# Reading an antibody interface edit by edit: VH and VL against a bacterial synthetase helix pair

## The target and its site

The target is a non-ribosomal peptide synthetase from Gammaproteobacteria, and the sequence shown may be only one domain of it. Enzymes of this family assemble peptides without a ribosome.

Target sequence: MKYLILLLLAAGGYYAYSSYTKSARQDIPVASYQALLRKAEKTPVTQQEVRLGAKWMAAYVCKDPDFQASGGSSISNCHRKLEIYRDICESRIFDDAPAIFEHISQVKTITKRYLACTGSM

The binder is an antibody Fv, and its residues are numbered sequentially along each chain as shown.

Starting design, VH then VL: VH: QVQLVESGGGVVQPGRSLRLSCAASGFTFSRSIMHWVRQAPGKGLEWVAVMTYSGKYKDYVDSVKGRFTISRDNSKNTLYLQMNRLRAEDTAVYYCARASFPEPNGIITPATITLDVWGQGTTVTVSS VL: DIQMTQSPSSLSASVGDRVTITCRASQGIYDELGWYQQKPGKAPKRLIYAASNLHSGVPSRFSGSGSGTEFTLTISSVQPEDFVTYYCLQYRVMPMTFGGGTKVEIK

Co-folded model of the target and the binder:
């Protein structure tokens, strides 16, 4: 199960790269983790962009019933816990983070920490 | 020093309303998850409600849903519990509590976000 | 909802005794369990978080263990101020639920 989530993170980066070329001449806001990874492959990303992508990914993981069942939880409980913890986890993890993330590996690492904090992993 | 002080308890008849307040000091209230917990006379503790600091999420124990409303005013560092259509079984000491991380640099998982600070409580008695 | 079965509901001990209190969860809660102490007329006070982590300022005679469904609070040598009531709290699954409490009484 957790390997499927890691594969989705990698696949998101792959699909983000293939579709990003069309929007490269516009600074499009990051609205998903896949969009964040597409941008991070080509250019540094802001802390705010990483926050948006990480929050999107946490909500996405909560929708997978097989992942939640294997962890002794449910889709409903995952969303309840996410609603409770998302803001305190965002503050704790990101308030001391760099304003700019130079490398995609830093983006993936901090996103994994955020998912762990909210209980989405 | 982190402190929570509840007020607004009293003796009321069934069907009436009360509003509890919880004044916070010594921490950044506007960034804190807040809870209400109650304890009936001679009984154990019961979780009642939670509210996130953004105000977007509130949740309640089933026995009070539709009757109680948790709210907050971050400019006044105050948490509220509006209790409507009170019943005898709502008789309890009501505590507010903060959920927070215990360590500034510790491991960050849901297990480390706990009810770390409690007020001294305010007593609500519902009797005819 | 998760039922927390706390046992015993009361026990008697002499100063210096080893005291053990158990909570069993109706389903797995990982390590998302806390232990609280409540003196008469006072608010609860956190002793243990994350099943086994001792809160700062809590005497080292208190310890917690367990994971999954079975959890234990141990007082290695009970002191006069420890003859009060203890509660476990699970916070893995909403709504959060407390155990029924254990009153520790002087023999």
């Amino acid at each position: 199960m957790k390997y499927l989530i890691l594969l989705l993170l990698a696949a998101g980066g792959y699909y983000a790269y293939s579709s990003y070329t069309k929007s490269a001449r516009q600074d499009i806001p990051v609205a998903s983790y896949q969009a964040l990874l597409r941008k991070a492959e080509k250019t540094p990303v802001t802390q705010q962009e990483v926050r948006l992508g990480a929050k999107w990914m946490a909500a996405y993981v909560c929708k997978d019933p097989d992942f939640q069942a294997s962890g002794g939880s449910s889709i409903s409980n995952c969303h309840r816990k996410l609603e409770i913890y998302r803001d305190i986890c965002e503050s704790r993890i990101f308030d001391d983070a760099p304003a700019i993330f130079e490398h995609i590996s830093q983006v993936k690492t901090i996103t994994k920490r955020y998912l762990a904090c909210t209980g989405s992993m | 020093q982190v402190q929570l002080v509840e007020s607004g308890g009293g003796v009321v008849q069934p069907g009436r309303s009360l509003r509890l307040s919880c004044a916070a000091s010594g921490f950044t209230f506007s960034r804190s998850i807040m809870h209400w917990v109650r304890q009936a006379p001679g009984k154990g503790l019961e979780w009642v409600a939670v509210m996130t600091y953004s105000g977007k999420y509130k949740d309640y124990v089933d026995s009070v849903k539709g009757r109680f409303t948790i709210s907050r005013d971050n400019s006044k560092n105050t948490l509220y519990l509006q209790m409507n259509r009170l019943r005898a079984e709502d008789t309890a000491v009501y505590y507010c509590a903060r959920a927070s991380f215990p360590e500034p640099n510790g491991i960050i998982t849901p297990a480390t976000i706990t009810l770390d600070v409690w007020g001294q409580g305010t007593t609500v008695t519902v009797s005819s | 909802d998760i039922q927390m079965t706390q046992s015993p509901s009361s026990l008697s001990a002499s100063v210096g005794d080893r005291v053990t209190i158990t909570c069993r969860a109706s389903q797995g809660i990982y390590d998302e369990l806390g232990w609280y102490q409540q003196k008469p007329g006072k608010a609860p006070k956190r002793l243990i978080y994350a099943a086994s982590n001792l809160h700062s300022g809590v005497p080292s005679r208190f310890s917690g263990s367990g994971s999954g469904t079975e959890f234990t609070l141990t007082i290695s040598s009970v002191q006069p101020e420890d003859f009060v009531t203890y509660y476990c709290l699970q916070y893995r699954v909403m709504p959060m639920t407390f155990g029924g409490g254990t009153k520790v009484e002087i023999k």

All structures and binding effects here are computed, not measured.

The site is mostly helical. One stretch runs from target G71 to D96 and carries a greasy strip (I84, Y85, I88) flanked by charge: basic R80, K81 and R92, acidic E83, D87 and D95. A second stretch, from R113 to G119, adds C117 and a few small residues. VH covers the greasy strip and reaches C117 through CDR-H3, while VL sits over the G71 to K81 end.

The template is the best design so far, beginning with the starting design. Each variant adds its edits to the template, and only a variant predicted to bind better replaces it.

## CDR-H2 and CDR-L1 around target R80 and I84

Quick pass on VH D59->Q with VL Q27->Y: the pair is predicted to hurt binding. In the template, VH D59 forms a salt bridge with target R80. Q59 still rests against R80, but a neutral side chain cannot pair with its charge, which probably accounts for part of the loss. VL Q27 has no lasting contact, and Y27 only grazes target G72. Elsewhere, VH S54 loses its hydrogen bond to target D87, so the decline may not belong to one edit. The template stays as it is.

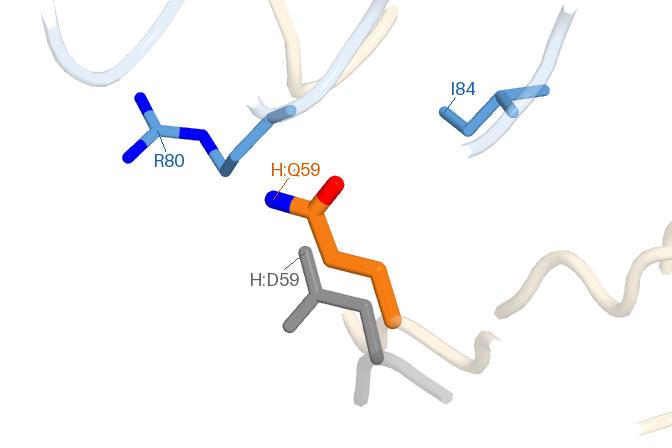
Close-up of VH D59->Q near target R80 and I84, with the old side chain gray, the new one orange and the target's residues blue. Only one of the repeated predictions is pictured each time, with dashes for its possible hydrogen bonds; the discussion ignores those that don't recur across predictions.

The variant with VH Y57->S and VL Q27->N is predicted to lose affinity for the target. VH Y57 lies over target E83 and I84. S57 gains hydrogen bonds to E83, to both its side chain and its backbone, but gives up I84. A likely reason for the decline is that serine is too small and polar to replace the tyrosine's cover over the isoleucine. VL N27 merely brushes target G72. The template is unchanged.

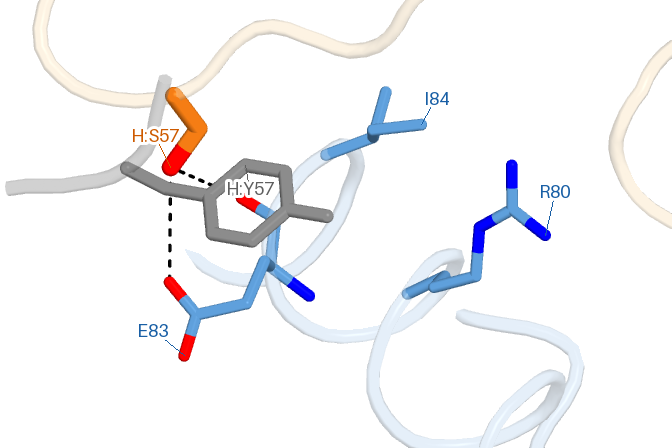
Close-up of VH Y57->S with target R80, E83 and I84.

The affinity of the VH Y53->S, VH Y57->M variant, set against the template, comes out behind in the prediction. VH Y53 lies against target D87 and I88 and hydrogen-bonds to the backbone of D87; S53 keeps only a glancing touch on D87. M57, by contrast, still covers target E83 and I84. The contacts therefore point to the small side chain at 53 as the likelier weakness, though the two edits are never separated. Neither is carried forward.

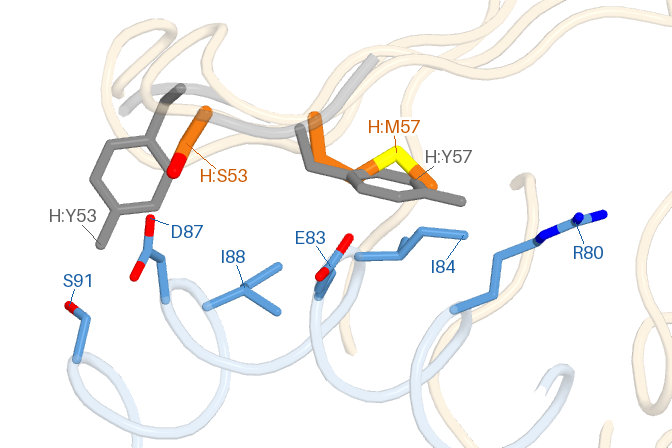
Close-up of VH Y53->S and Y57->M with target R80, E83, I84, D87, I88 and S91.

## CDR-H3 at the second helix, and the VH/VL rim

Affinity annotation (VH T109->I with VL Q27->L): a large predicted decline from the template. VH T109 skims target A116 and C117, and VL Q27 has no lasting contact. With both edits in place, the model finds no dependable way to dock the antibody, so there are no new contacts to read. Isoleucine is bulkier and greasier than threonine, and it may not fit so close to the helix, but that is only an inference. The template stands.

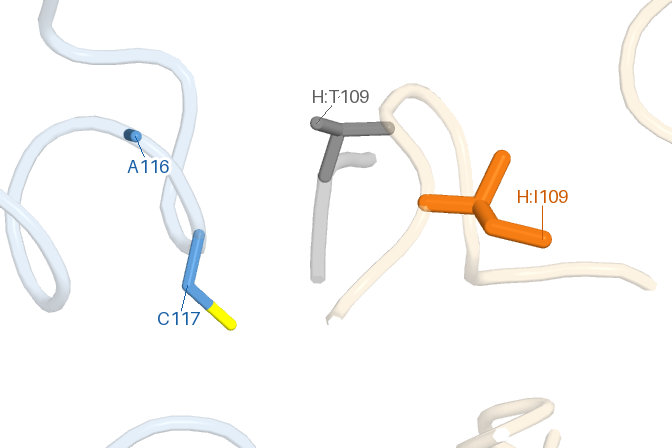
Close-up of VH T109->I, laid onto the earlier design's pose, with target A116 and C117.

VH Y57->F together with VL P95->L makes predicted binding weaker. F57 keeps the tyrosine's place over target E83 and I84, losing only the polar hydroxyl. VL P95 grazes target R80, and L95 loses even that. The backbone hydrogen bond from VL Y91 to target K81 also disappears. These are small changes, and they don't show clearly which edit matters. The template is kept.

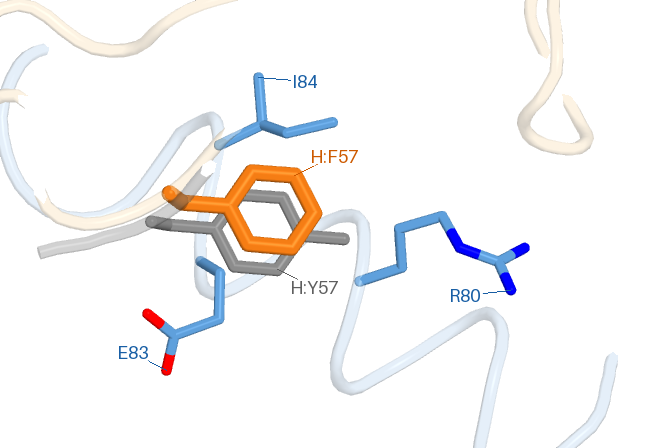
Close-up of VH Y57->F with target R80, E83 and I84.

## CDR-H3 along target R92 and C117

Here VH F101->I with VH P110->Q keeps predicted binding about steady. VH F101 touches target I88, R92 and C117, while I101 holds only R92. Q110 does more than the proline: it hydrogen-bonds to target K81 and to the backbone of C117, and its own backbone bonds to that of A116. Against this, VH R31 loses its salt bridge with target D95 and its hydrogen bond to S91. Polar gains and lost charge pairing plausibly cancel out. With no predicted improvement, the template does not change.

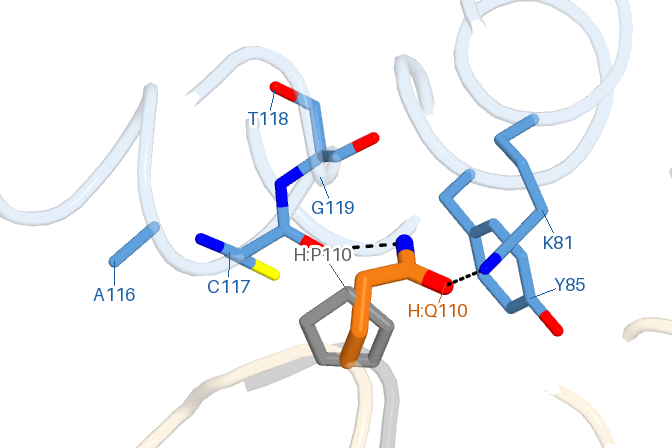
Close-up of VH P110->Q with target K81, Y85, A116, C117, T118 and G119.

Quick pass on VH F101->I with VL Y91->K: the pair is predicted to help binding. I101 now stays against target I88 and R92, giving up C117. VL K91 makes the same backbone hydrogen bond to target K81 as the tyrosine did, so its side chain adds no recorded contact. Elsewhere, VL Q27 gains a hydrogen bond to the backbone of target G72 and VH P110 reaches K81, while VL Y30 loses its bond to the backbone of G71. The gains and losses are mixed, and the contacts do not settle which edit helps. Both edits are carried forward into a new template.

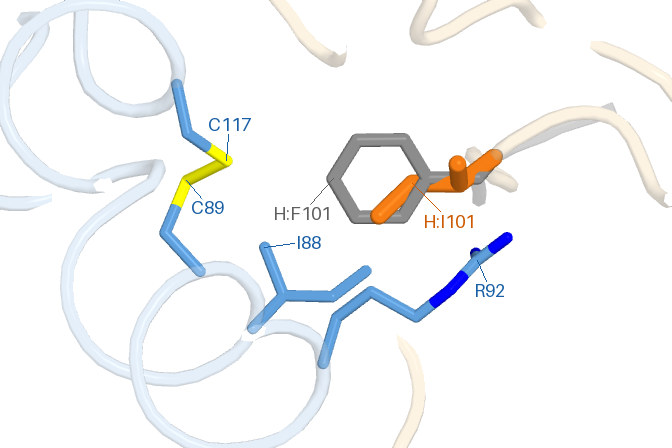
Close-up of VH F101->I with target I88, C89, R92 and C117.

The variant with VH I113->P and VL M94->F is predicted to lose a great deal of affinity for the target. P113 still touches target Y85, as the isoleucine does. F94 keeps the backbone hydrogen bonds to target N77 and R80 and spreads its larger aromatic ring across K81 and Y85 as well as R80 and I84. Yet VH I108 loses both its packing and its backbone-to-backbone hydrogen bond at target C117. That loss may outweigh the extra aromatic contact, though neither edit is tested alone. The template remains the one with I101 and K91.

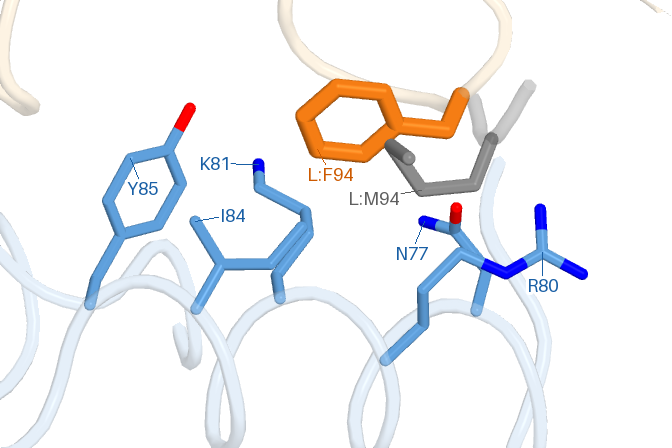
Close-up of VL M94->F with target N77, R80, K81, I84 and Y85.

The affinity of the VH T109->I, VH P110->K variant, set against the template, comes out far behind in the prediction. In the template, T109 rests against target A116, and P110 nestles among K81, Y85, T118 and G119. The edited antibody has no trustworthy docked position. A lysine at 110 would bring positive charge close to target K81, a plausible source of repulsion, while I109 again puts more bulk beside the helix. The two effects cannot be told apart. Nothing is carried forward.

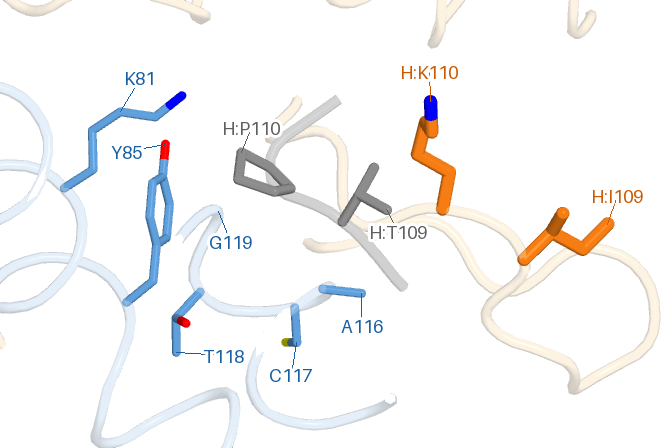
Close-up of VH T109->I and P110->K, laid onto the earlier design's pose, with target K81, Y85, A116, C117, T118 and G119.

Affinity annotation (VH K58->T with VH I108->G): a large predicted decline from the template. VH K58 makes no lasting contact. VH I108 is busier, lying against target R92 and C117 and sharing a backbone-to-backbone hydrogen bond with C117. Once again the model cannot place the variant reliably. Glycine has no side chain to fill the space the isoleucine occupies, which probably matters here. The template holds.

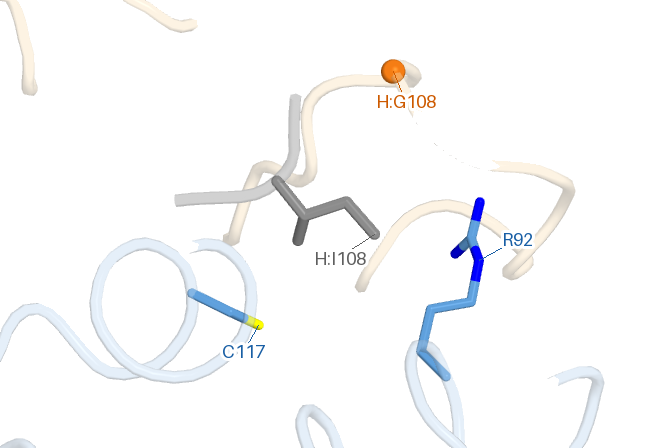
Close-up of VH I108->G, laid onto the earlier design's pose, with target R92 and C117.

## CDR-L3 beside target K81

VL K91->R with VL R92->K makes predicted binding far weaker. On paper little is lost. R91 keeps the backbone hydrogen bond to target K81 and adds one to Y85. K92 keeps its side-chain bond to the backbone of target G71 and its backbone bonds to N77 and K81. Both swaps preserve positive charge, and the contacts do not explain so large a drop. The template keeps K91 and R92.

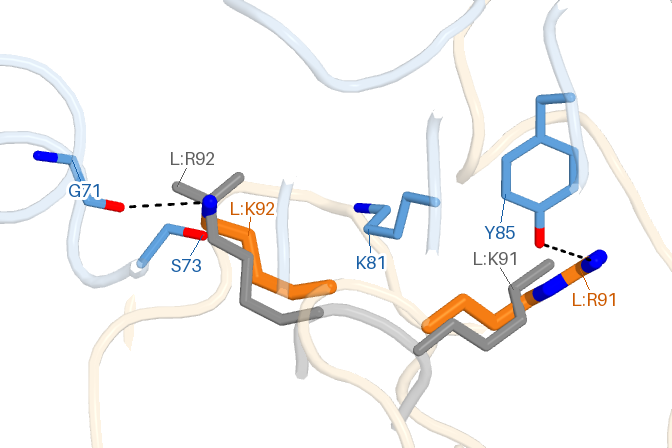
Close-up of VL K91->R and R92->K with target G71, S73, K81 and Y85.

Here VL K91->T with VL V93->S raises predicted binding. T91 keeps the backbone hydrogen bond to target K81, which depends little on the side chain. V93 rests against target N77, and the smaller S93 only skims it. The clearer gains are in VH: P104 now lies against target R92, and the backbones of P104 and G106 hydrogen-bond to R113. In exchange, I101 lets go of I88 and P110 of T118. The new bonds to R113 may underlie the gain, but how the VL edits bring them about is not evident. Both edits join I101 in the new template.

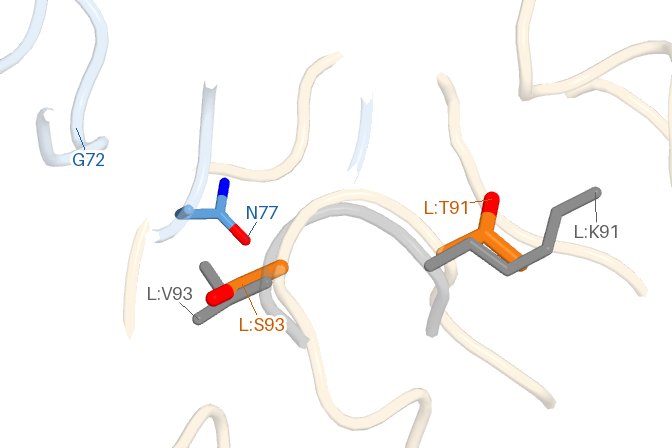
Close-up of VL K91->T and V93->S with target G72 and N77.

Quick pass on VH I108->G with VL R92->H: the pair is predicted to hurt binding badly. The template's I108 fills the space against target R92 and C117, and VL R92 anchors the other end, bonding to the backbone of target G71 through its side chain and to N77 and K81 through its backbone. The variant settles into no reliable position. Losing the isoleucine's bulk is a plausible cause, and histidine, shorter and less positive than arginine, may add to it. The template is unchanged.

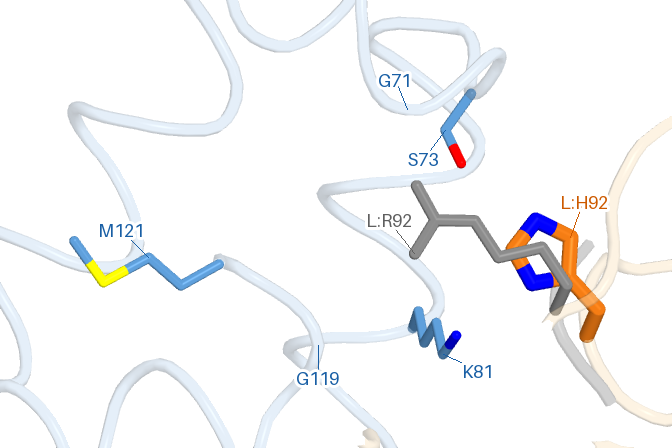
Close-up of VL R92->H with target G71, S73, K81, G119 and M121.

## CDR-H3 again, and back to CDR-H2

The variant with VH A99->N and VH I108->G is predicted to lose a great deal of affinity for the target. A99 has no lasting contact with the target, whereas I108 has its usual place against R92 and C117. As in both earlier pairings with G108, the docked position is lost. The shared edit is the likelier culprit, since its missing side chain leaves C117 uncovered each time. The template stays.

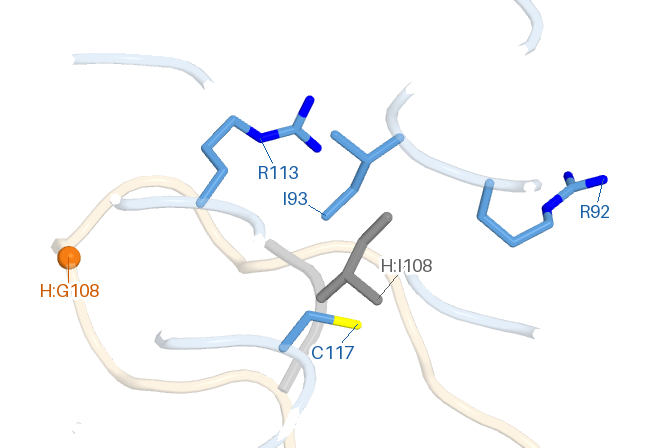
Close-up of VH I108->G, laid onto the earlier design's pose, with target R92, I93, R113 and C117.

The affinity of the VH P102->D, VH I113->A variant, set against the template, comes out far behind in the prediction. VH P102 lies against target R92 and bonds to it through its backbone. D102 makes no lasting contact, even though its negative charge might seem suited to an arginine. A113 still meets target Y85 but is too small to keep I88. The links from P104 and G106 to R113 vanish too. Lost contact on both sides plausibly explains the drop, without assigning shares. Neither edit is kept.

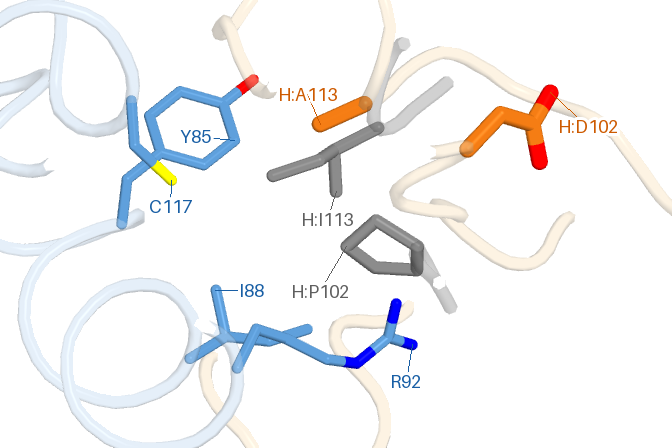
Close-up of VH P102->D and I113->A with target Y85, I88, R92 and C117.

Affinity annotation (VH Y57->S with VL M94->F): a predicted decline from the template. S57 again trades cover over target I84 for hydrogen bonds to E83. F94 again widens its contact to K81 and Y85 while keeping its backbone bonds to N77 and R80. The backbone bond from VL T91 to target K81 is lost. The broader aromatic surface evidently does not make up for the rest. The template is not replaced.

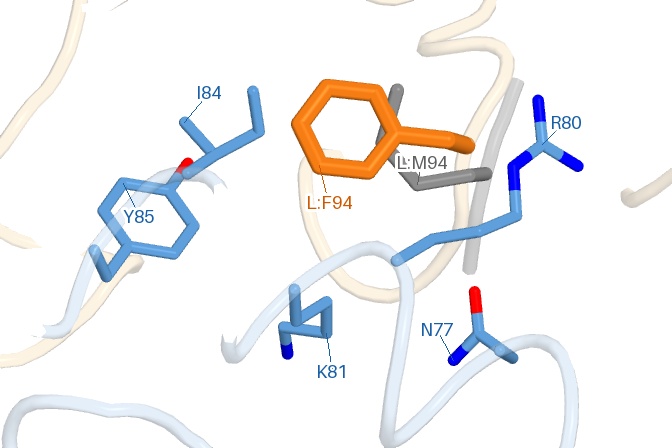
Close-up of VL M94->F with target N77, R80, K81, I84 and Y85.

## The finished design

The best design is the template carrying VH F101->I, VL Y91->T and VL V93->S. It is predicted to bind far better than the starting design, with moderate confidence in the modelled interface.

Final design, VH then VL: VH: QVQLVESGGGVVQPGRSLRLSCAASGFTFSRSIMHWVRQAPGKGLEWVAVMTYSGKYKDYVDSVKGRFTISRDNSKNTLYLQMNRLRAEDTAVYYCARASIPEPNGIITPATITLDVWGQGTTVTVSS VL: DIQMTQSPSSLSASVGDRVTITCRASQGIYDELGWYQQKPGKAPKRLIYAASNLHSGVPSRFSGSGSGTEFTLTISSVQPEDFVTYYCLQTRSMPMTFGGGTKVEIK

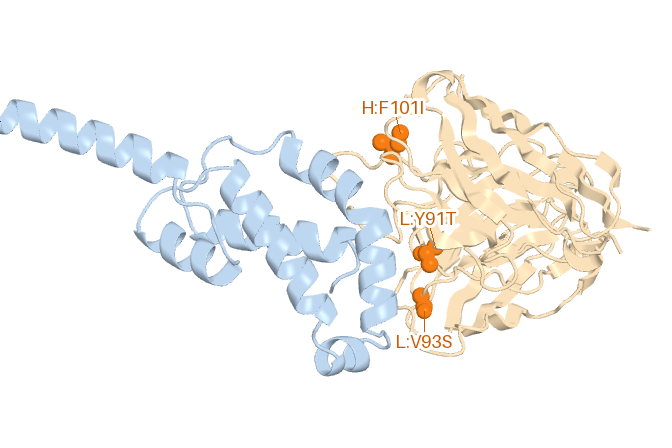
The whole final complex, with the target pale blue, the binder pale orange and the side chains that differ from the start as orange spheres.

## What this target wants from a binder

The predictions favor a greasy VH center. I33, V50 and T52 meet target I84, with I33 also reaching Y85 and I88; these three are never edited, so their value is read from contacts alone. At VH 57, tyrosine is favored: serine, methionine and phenylalanine all appear in weaker variants, though always with a partner edit. Tyrosine at 53 also looks worth keeping.

In CDR-H3, the clearest signal is I108. Every variant with glycine there loses its docked position, so a bulky greasy side chain against target C117 is favored. Isoleucine at 101 is acceptable and may help. T109 is best left small, P110 seems to tolerate glutamine but perhaps not lysine, and I113 and P102 are better left alone.

Charge needs to be matched locally. Acids suit VH D59 opposite target R80 and VL E32 opposite K81, and basic VH R31 suits D95. An acid near an arginine is no guarantee, as D102 shows.

In CDR-L3, backbone hydrogen bonds to target N77, R80 and K81 carry much of the contact. Position 91 therefore accepts varied side chains, with threonine in the best design, while R92 is best kept. A larger aromatic at 94 gains contact but appears only in weaker variants. Because the edits were always paired, most of these preferences remain tentative.